# Antibody variants against a Lactiplantibacillus plantarum transcription regulator

The target is a transcription regulator of a multidrug-efflux transporter from Lactiplantibacillus plantarum.

Target sequence: MTTDFSIGQLAQLFDIPVATLRYYDEIGLLTPARVNPHSHYRYYGTPQFERLSTIKYLRALGLPLATIADFLRPVNCPS

Starting antibody Fv, numbered sequentially along each chain: VH: QVQLQQWGAGLLKPSETLSLTCGVYGESSSDFEISWVRQPPGKRLEWIGEIDDEGYTYYHPSLKSRVTISLDMSKNQFSLNLTSVTAADTAVYFCARLGDYRSSDSPPWGQGTLVTVSS VL: DIQMTQSPSFVSASVGDRVTITCRASQGDLLPVAWYQQKPGKAPKLVIYATSKLQSGVPSRFSGSGSGTEFTLTISSLQPEDFATYYCQHSIDLVSFGQGTKLEIK

The predicted pose of the binder on its target:
């Protein structure tokens, strides 16, 4: 079954422009779960929905993307 | 490699519906979106909205109530409908693939269609 | 959303001159700024993408720079074919274009 969502499906679900989601991938803020190696299509999974919801919420509060990226930085060594 | 050509009626009366079509030619190497952009005479480019290759749309809030962008997958054609036009909608309309941050290929623009709304 | 304001609105310059066009964003962010060249009756042509990257097929006399709220397009030695109108653009959340800078022959 597909938990894979295309970038357009994700954009529709979250009411975010596709171009914005492409930029989130470019800067490493939200990268696709999978990229088809032949078509280069971006696919997203449900584990990324919480992260995108958080990004959207923080943007609505007016935070710049660099700040959000630092706030959401993955931990290399779990605490 | 992607080329865009556009067509549609260029002279409208107030309250009519603007209808333009953009044909997409060539192969795509990744997922993509097509934007509609307009340029009123002597003024800046204004983004209208976008549609991706699966038909998902996002519109500029100032136009959302009047705009529909559609995809005909069987013909590889994108359409713009703008309802209830006024003289303020007079502009050159472009379909375009705006710059992809990861691609150095020239993003295609259609040739433009002048739409004039007159009384 | 973030608005873009260009300056100057007009530049009068001679072939060989160095020209700088500035675009200011209404608030700072990680904005990827594109620059377009548009000649009368033609569609815009991408010159610079991602703020500073030269588009394929564009002469190396064009360069872009900037961060935060201030971005520039520079033409190091103006050529006859460079007389056009130039627009900056970003596409974070909503696509926004500057009002344009017309570059005219002196």
């Amino acid at each position: 079954m597909t938990t894979d969502f295309s970038i357009g499906q994700l954009a529709q679900l979250f009411d975010i422009p596709v171009a914005t989601l492409r930029y989130y991938d470019e800067i490493g803020l939200l990268t696709p779960a999978r990229v088809n190696p032949h078509s280069h299509y971006r696919y997203y999974g449900t584990p990324q929905f919480e992260r995108l919801s958080t990004i959207k919420y923080l943007r609505a509060l007016g935070l710049p993307l660099a700040t959000i990226a630092d706030f959401l930085r993955p931990v290399n060594c779990p605490s | 490699q992607v080329q865009l050509q556009q067509w549609g009626a260029g002279l409208l009366k107030p309250s009519e519906t603007l209808s333009l079509t953009c044909g997409v030619y060539g192969e795509s190497s990744s997922d993509f979106e097509i934007s509609w952009v307009r340029q009123p005479p002597g003024k800046r480019l204004e983004w209208i909205g976008e549609i991706d290759d699966e038909g998902y749309t996002y519109y500029h809030p100032s136009l959302k109530s009047r705009v529909t962008i559609s995809l005909d997958m069987s013909k590889n054609q994108f359409s713009l409908n703008l309802t209830s036009v006024t003289a303020a909608d007079t502009a050159v309309y472009f379909c375009a693939r705006l710059g992809d941050y990861r691609s150095s290929d020239s993003p295609p623009w259609g040739q433009g269609t002048l739409v004039t709304v007159s009384s | 959303d973030i608005q873009m304001t260009q300056s100057p609105s007009f530049v009068s310059a001679s072939v060989g001159d160095r020209v700088t066009i500035t675009c200011r964003a209404s608030q700072g962010d990680l904005l990827p700024v594109a620059w377009y060249q548009q000649k009368p009756g033609k569609a815009p042509k991408l010159v610079i993408y991602a703020t500073s990257k030269l588009q394929s097929g564009v002469p190396s006399r064009f360069s872009g720079s900037g961060s935060g709220t201030e971005f520039t397009l520079t033409i190091s030695s103006l050529q006859p074919e460079d007389f056009a109108t130039y627009y900056c653009q970003h596409s974070i959340d909503l696509v926004s274009f500057g009002q344009g800078t017309k570059l005219e022959i002196k």

All structures and binding effects described here are computed, and only experiments could confirm them.

(1) Heavy-chain D31->A and F32->W, with light-chain S91->K, give a mutant that underperforms the starting design by a wide margin in silico. D31 forms salt bridges with target R22 and R42 and hydrogen-bonds to the R42 backbone, whereas alanine makes no lasting contact. W32 only grazes R22, as phenylalanine does, and K91 gains contacts with target A19 and T20. The lost carboxylate is a plausible cause, though the swaps are not separated.

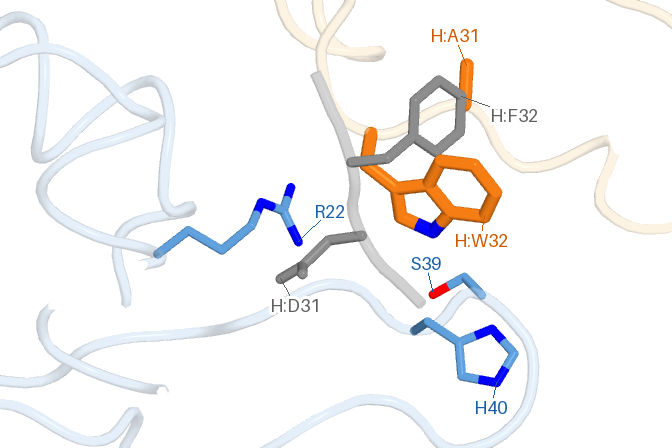
Heavy-chain D31->A and F32->W near target R22, S39 and H40, with the old binder overlaid on the new pose, old side chains gray, new ones orange and target residues blue. Each close-up shows one of several predicted models, with close polar atoms joined by dashes; the text counts only contacts that most of the models share.

(2) Heavy-chain D52->E is combined with light-chain L30->A and P32->L, and the mutant underperforms in silico. E52 adds target G8 to its contact with V18, and L32 reaches beyond target Y23 to E26 and I27. However, alanine gives up the leucine's packing against target L65 and A66, and light-chain D29 loses its salt bridge to target R59. The added contacts evidently do not compensate, and the starting design remains the parent.

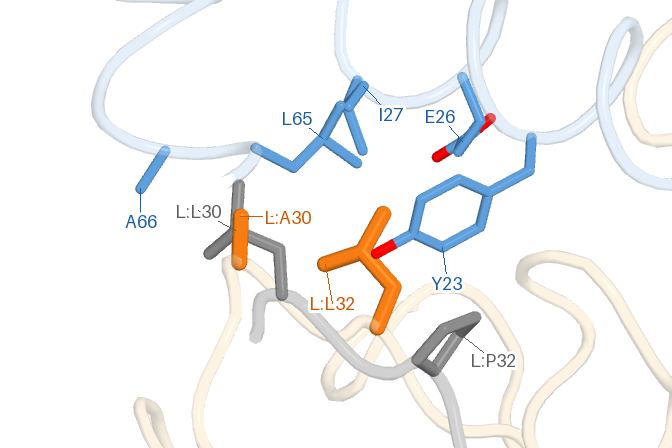
Light-chain L30->A and P32->L with target Y23, E26, I27, L65 and A66.

(3) With heavy-chain D53->S, Y58->R and R102->K, the mutant underperforms the parent in silico. R58 makes a salt bridge to target D15 and spreads over A11 and Q12, but S53 lacks the aspartate's hydrogen bond and packing with target Y41. K102 still holds a positive charge near target R42. The weakened contact with Y41 may outweigh the new ion pair.

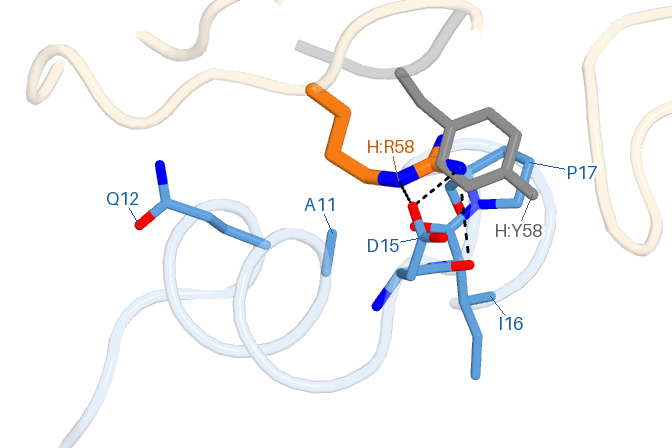
Heavy-chain Y58->R with target A11, Q12, D15, I16 and P17.

(4) The single swap heavy-chain D31->E outperforms the parent in silico. Glutamate keeps the salt bridges to target R22 and R42 and the hydrogen bond to the R42 backbone, and it now packs against R42 as well. Its extra methylene probably lets the same charge sit more comfortably between the arginines. This mutant becomes the parent.

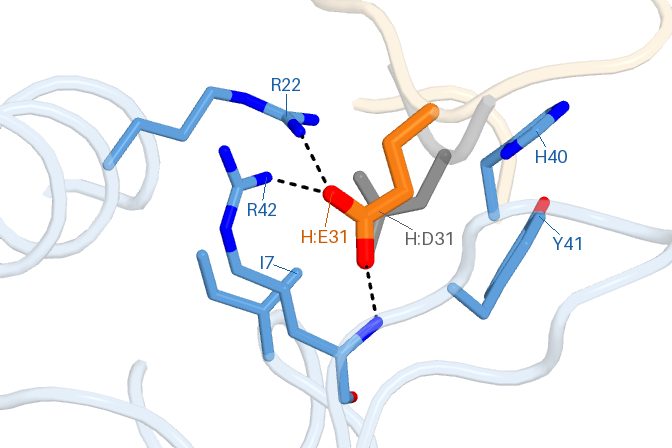
Heavy-chain D31->E with target I7, R22, H40, Y41 and R42.

(5) Heavy-chain D53->L, light-chain Q27->V and light-chain I92->Y together underperform severely in silico. No reliable pose emerges, so the new contacts cannot be read. In the parent, D53 hydrogen-bonds to target Y41, I92 lies against target Y23 and Q27 merely brushes target G62. Leucine cannot supply that hydrogen bond and tyrosine may crowd its site, but neither explanation is tested separately.

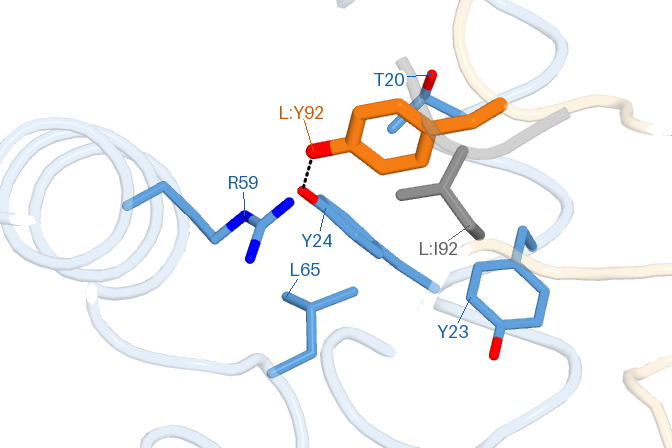
Light-chain I92->Y with target T20, Y23, Y24, R59 and L65.

(6) On its own, heavy-chain D53->G greatly underperforms in silico. The hydrogen bond to target Y41 disappears and the antibody shifts. Heavy-chain E31 abandons its salt bridges with target R22 and R42, bonding instead to N36, S39 and Y43. D53 therefore seems to help hold the whole pose, although the flexibility of glycine may also contribute to the shift.

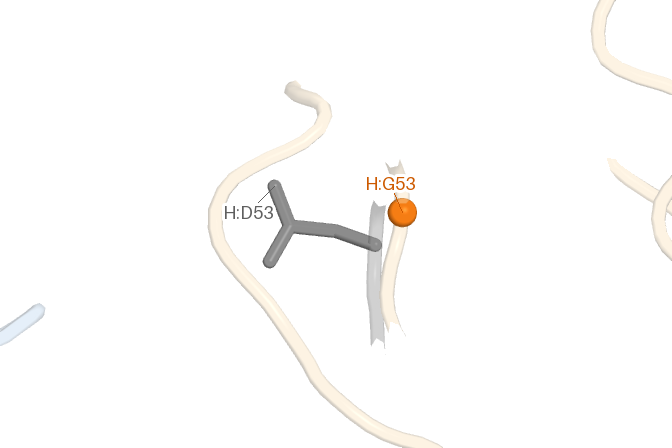
Heavy-chain D53->G, with the old binder overlaid on the new pose and no target residue close enough to draw.

(7) Pairing heavy-chain E31->F with Y56->Q yields a mutant that heavily underperforms in silico. Its placement on the target is too uncertain to assign contacts. Phenylalanine removes the charge that pairs with target R22 and R42, while glutamine removes the ring resting on target G8, Q9 and Q12. Either loss could matter, and the parent is retained.

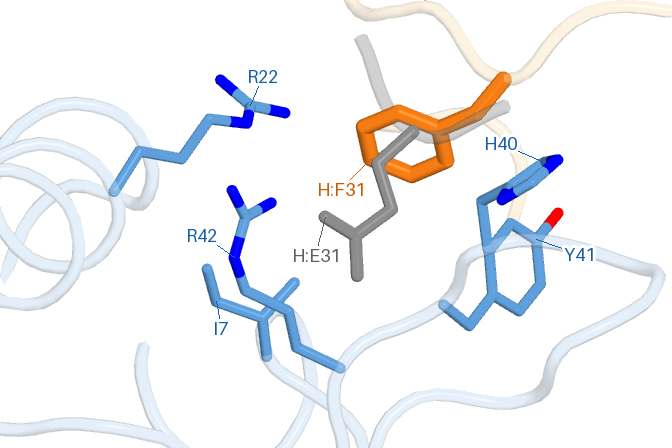
Heavy-chain E31->F with target I7, R22, H40, Y41 and R42.

(8) The mutant carrying heavy-chain D52->S and light-chain L94->N outperforms the parent in silico. Neither new residue does much directly: S52 gives up packing on target V18 and just reaches G8, while N94 skims target P17. Nearby, heavy-chain D53 gains packing on target Y41 and heavy-chain Y56 a hydrogen bond to target Q9, and heavy-chain R102 no longer sits close to the like charge of target R22. The benefit may thus be indirect. Both swaps are carried forward.

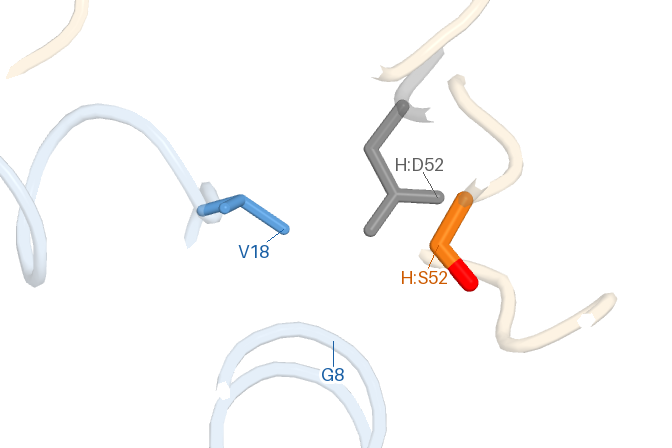
Heavy-chain D52->S with target G8 and V18.

(9) Light-chain S91->R underperforms in silico. The backbone of S91 hydrogen-bonds to target T20, and arginine trades this for packing against A19. Heavy-chain R102 also returns to the vicinity of target R22. Together with the lysine in mutant 1, this suggests that a long cation is poorly suited here, perhaps because this face of the target is already rich in arginine.

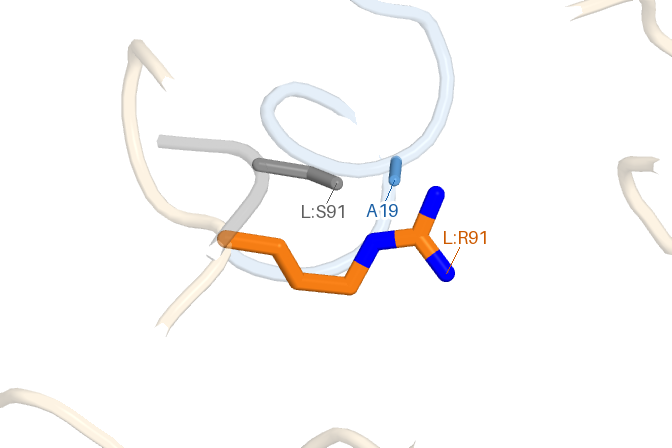
Light-chain S91->R beside target A19.

(10) Reversing a charge with heavy-chain E50->K makes the mutant underperform sharply in silico. E50 hydrogen-bonds to the backbone of target V18, presumably accepting from the amide, which a lysine side chain cannot do. K50 simply rests on target P17. Heavy-chain E33 takes over bonding to the V18 and A19 backbone but loses its salt bridge with target R22, so the disruption spreads beyond the swapped position.

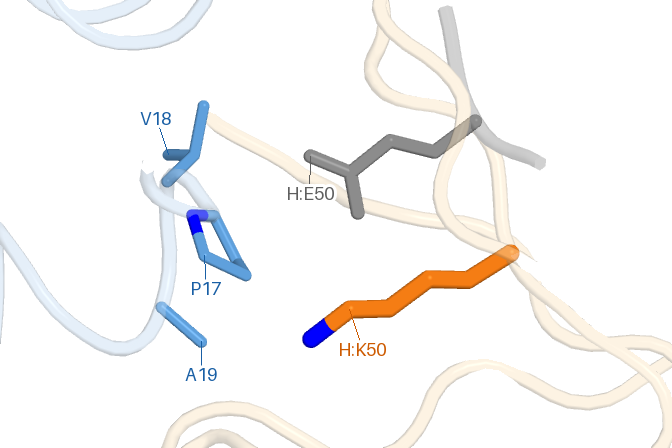
Heavy-chain E50->K with target P17, V18 and A19.

(11) Light-chain D29->E plus L30->G performs about level with the parent in silico. E29 loses the hydrogen bond to the backbone of target L65. G30 loses packing against target Y23 and A66 but keeps its backbone hydrogen bond to Y23, which needs no side chain. This stretch of CDR-L1 appears tolerant, possibly helped by new packing of light-chain I92 on target T20 and heavy-chain Y101 on target R22. The swaps are not kept.

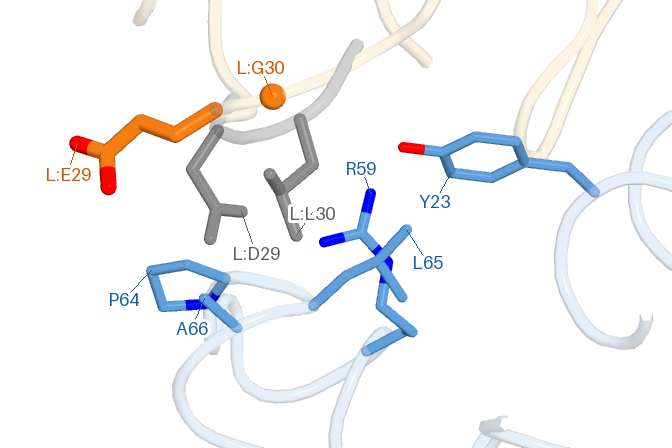
Light-chain D29->E and L30->G with target Y23, R59, P64, L65 and A66.

(12) A mutant with heavy-chain E31->F, heavy-chain Y101->L and light-chain V95->I underperforms in silico. L101 and I95 preserve the contacts with target Y23 and P17, respectively. F31 still lies against target Y41 but forfeits the salt bridges to R22 and R42 and the bond to the R42 backbone. That makes position 31 the likeliest cause, in line with the other mutants lacking an acid there.

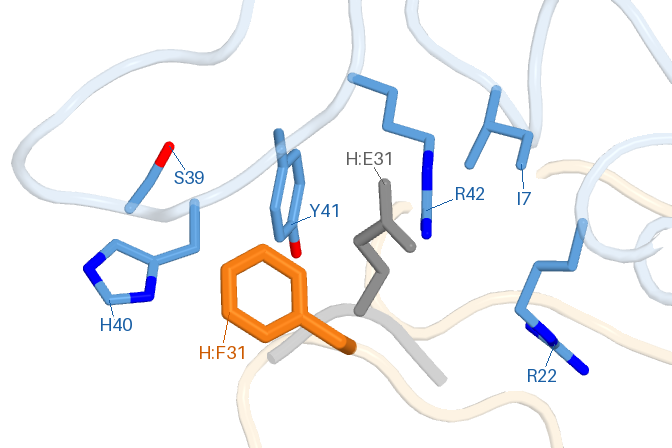
Heavy-chain E31->F with target I7, R22, S39, H40, Y41 and R42.

(13) Heavy-chain S30->G and Y58->I, joined by light-chain L31->Y, outperform the parent in silico. I58 keeps the contact with target P17 and exchanges D15 and I16 for A11, a nonpolar patch that suits a branched aliphatic side chain. Light-chain Y31 packs against target Y23, which leucine hardly reaches, while light-chain L30 loses its own packing there. G30 remains peripheral. Credit cannot be divided among the swaps, and all three enter the new parent.

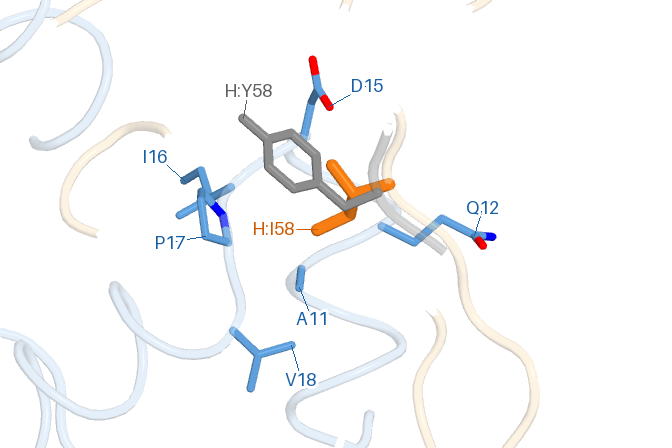
Heavy-chain Y58->I with target A11, Q12, D15, I16, P17 and V18.

(14) Light-chain Y31->R roughly matches the parent in silico. Arginine makes only glancing contact with target Y23, so the tyrosine's packing is lost at little apparent cost. This hints that the previous gain does not depend on that ring. The parent keeps Y31.

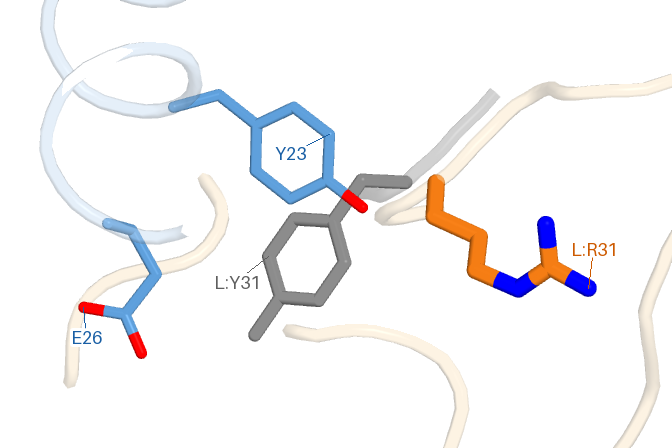
Light-chain Y31->R with target Y23 and E26.

(15) Combining heavy-chain Y56->F with light-chain Y31->D leaves performance in silico essentially unchanged. F56 covers target G8, Q9 and Q12 as tyrosine does, without the hydrogen bond to Q9, so the ring seems to matter more than the hydroxyl. Light-chain D31 scarcely meets target Y23, and light-chain Q27 picks up a hydrogen bond to the target R59 backbone. Light-chain position 31 apparently accepts either charge. Neither swap is adopted.

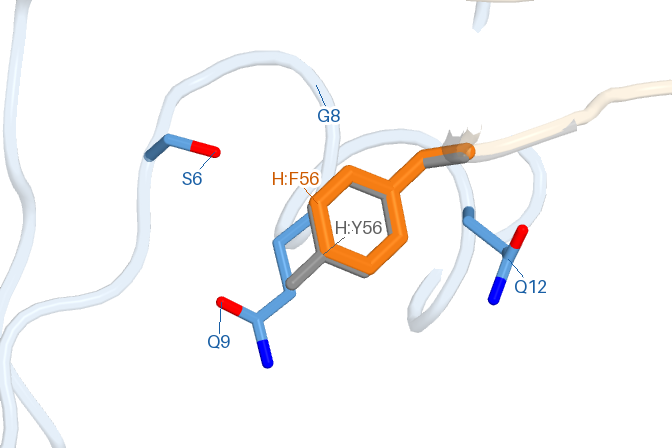
Heavy-chain Y56->F with target S6, G8, Q9 and Q12.

(16) Heavy-chain Y56->R, light-chain Y31->F and light-chain D93->E produce a mutant that underperforms in silico. E93 retains the salt bridge to target R59 and the backbone hydrogen bond to T20, and F31 packs on target L65 instead of Y23. R56 still touches target G8, Q9 and Q12 but drops the hydrogen bond to Q9, as the tolerated phenylalanine does. The contacts offer no clear explanation, though arginine may fit this helix surface less well than a flat ring.

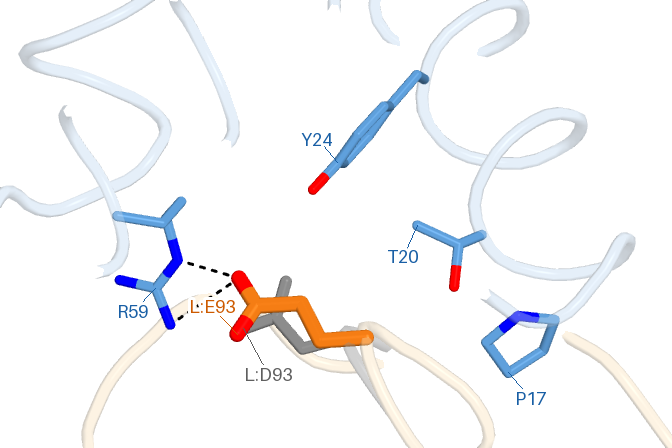
Light-chain D93->E with target P17, T20, Y24 and R59.

(17) With light-chain D29->Q, the mutant performs on a par with the parent in silico. Glutamine reproduces the packing against target P64 and L65 and the hydrogen bond to the L65 backbone, so a negative charge seems unnecessary here. The parent stands.

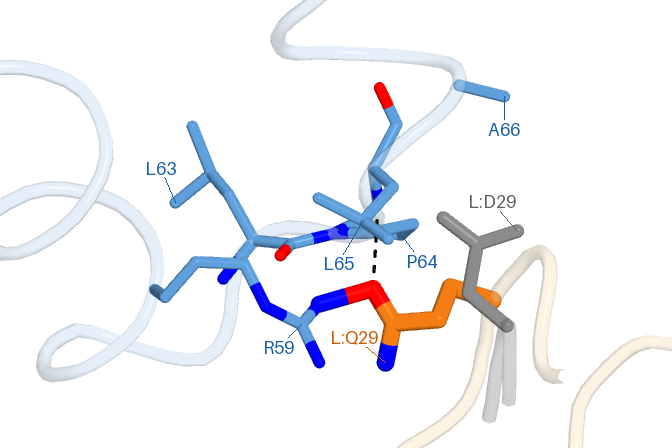
Light-chain D29->Q with target R59, L63, P64, L65 and A66.

The best design is mutant 13, which far outperforms the starting antibody in silico and has a confidently predicted interface. It carries heavy-chain S30->G, D31->E, D52->S and Y58->I, and light-chain L31->Y and L94->N.

Final sequence: VH: QVQLQQWGAGLLKPSETLSLTCGVYGESSGEFEISWVRQPPGKRLEWIGEISDEGYTIYHPSLKSRVTISLDMSKNQFSLNLTSVTAADTAVYFCARLGDYRSSDSPPWGQGTLVTVSS VL: DIQMTQSPSFVSASVGDRVTITCRASQGDLYPVAWYQQKPGKAPKLVIYATSKLQSGVPSRFSGSGSGTEFTLTISSLQPEDFATYYCQHSIDNVSFGQGTKLEIK

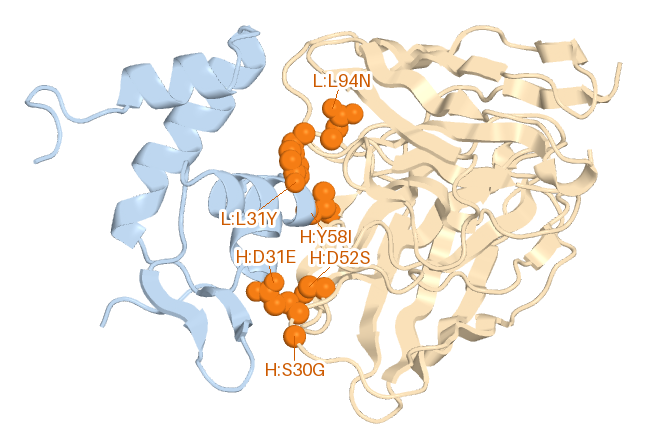
The final complex, with the target pale blue, the binder pale orange and side chains that differ from the start shown as orange spheres.

The predictions favor a binder that meets this target's arginines and exposed backbone with acidic side chains. Heavy-chain position 31 does best as glutamate, bridging target R22 and R42, with heavy-chain E33 also pairing with R22. Heavy-chain E50 bonds to the target V18 backbone and heavy-chain D53 to target Y41, and a single swap at either position is very costly in silico. On the light chain, D93 pairs with target R59, while the backbone at positions 91 and 93 holds target T20.

Around these polar anchors, the models favor an aromatic ring at heavy-chain 56 over target G8, Q9 and Q12, and they place nonpolar side chains at heavy-chain 58 and light-chain 92 and 95 against target A11, P17 and Y23. Serine at heavy-chain 52, asparagine at light-chain 94, glycine at heavy-chain 30 and isoleucine at heavy-chain 58 are supported only as parts of combinations. Light-chain positions 29 to 31 leave room for variation.

The changes to avoid, by these predictions, are removing the acid at heavy-chain 31 or 53 and placing a long cation at heavy-chain 50 or light-chain 91. New contacts elsewhere do not appear to repay the loss of these anchors.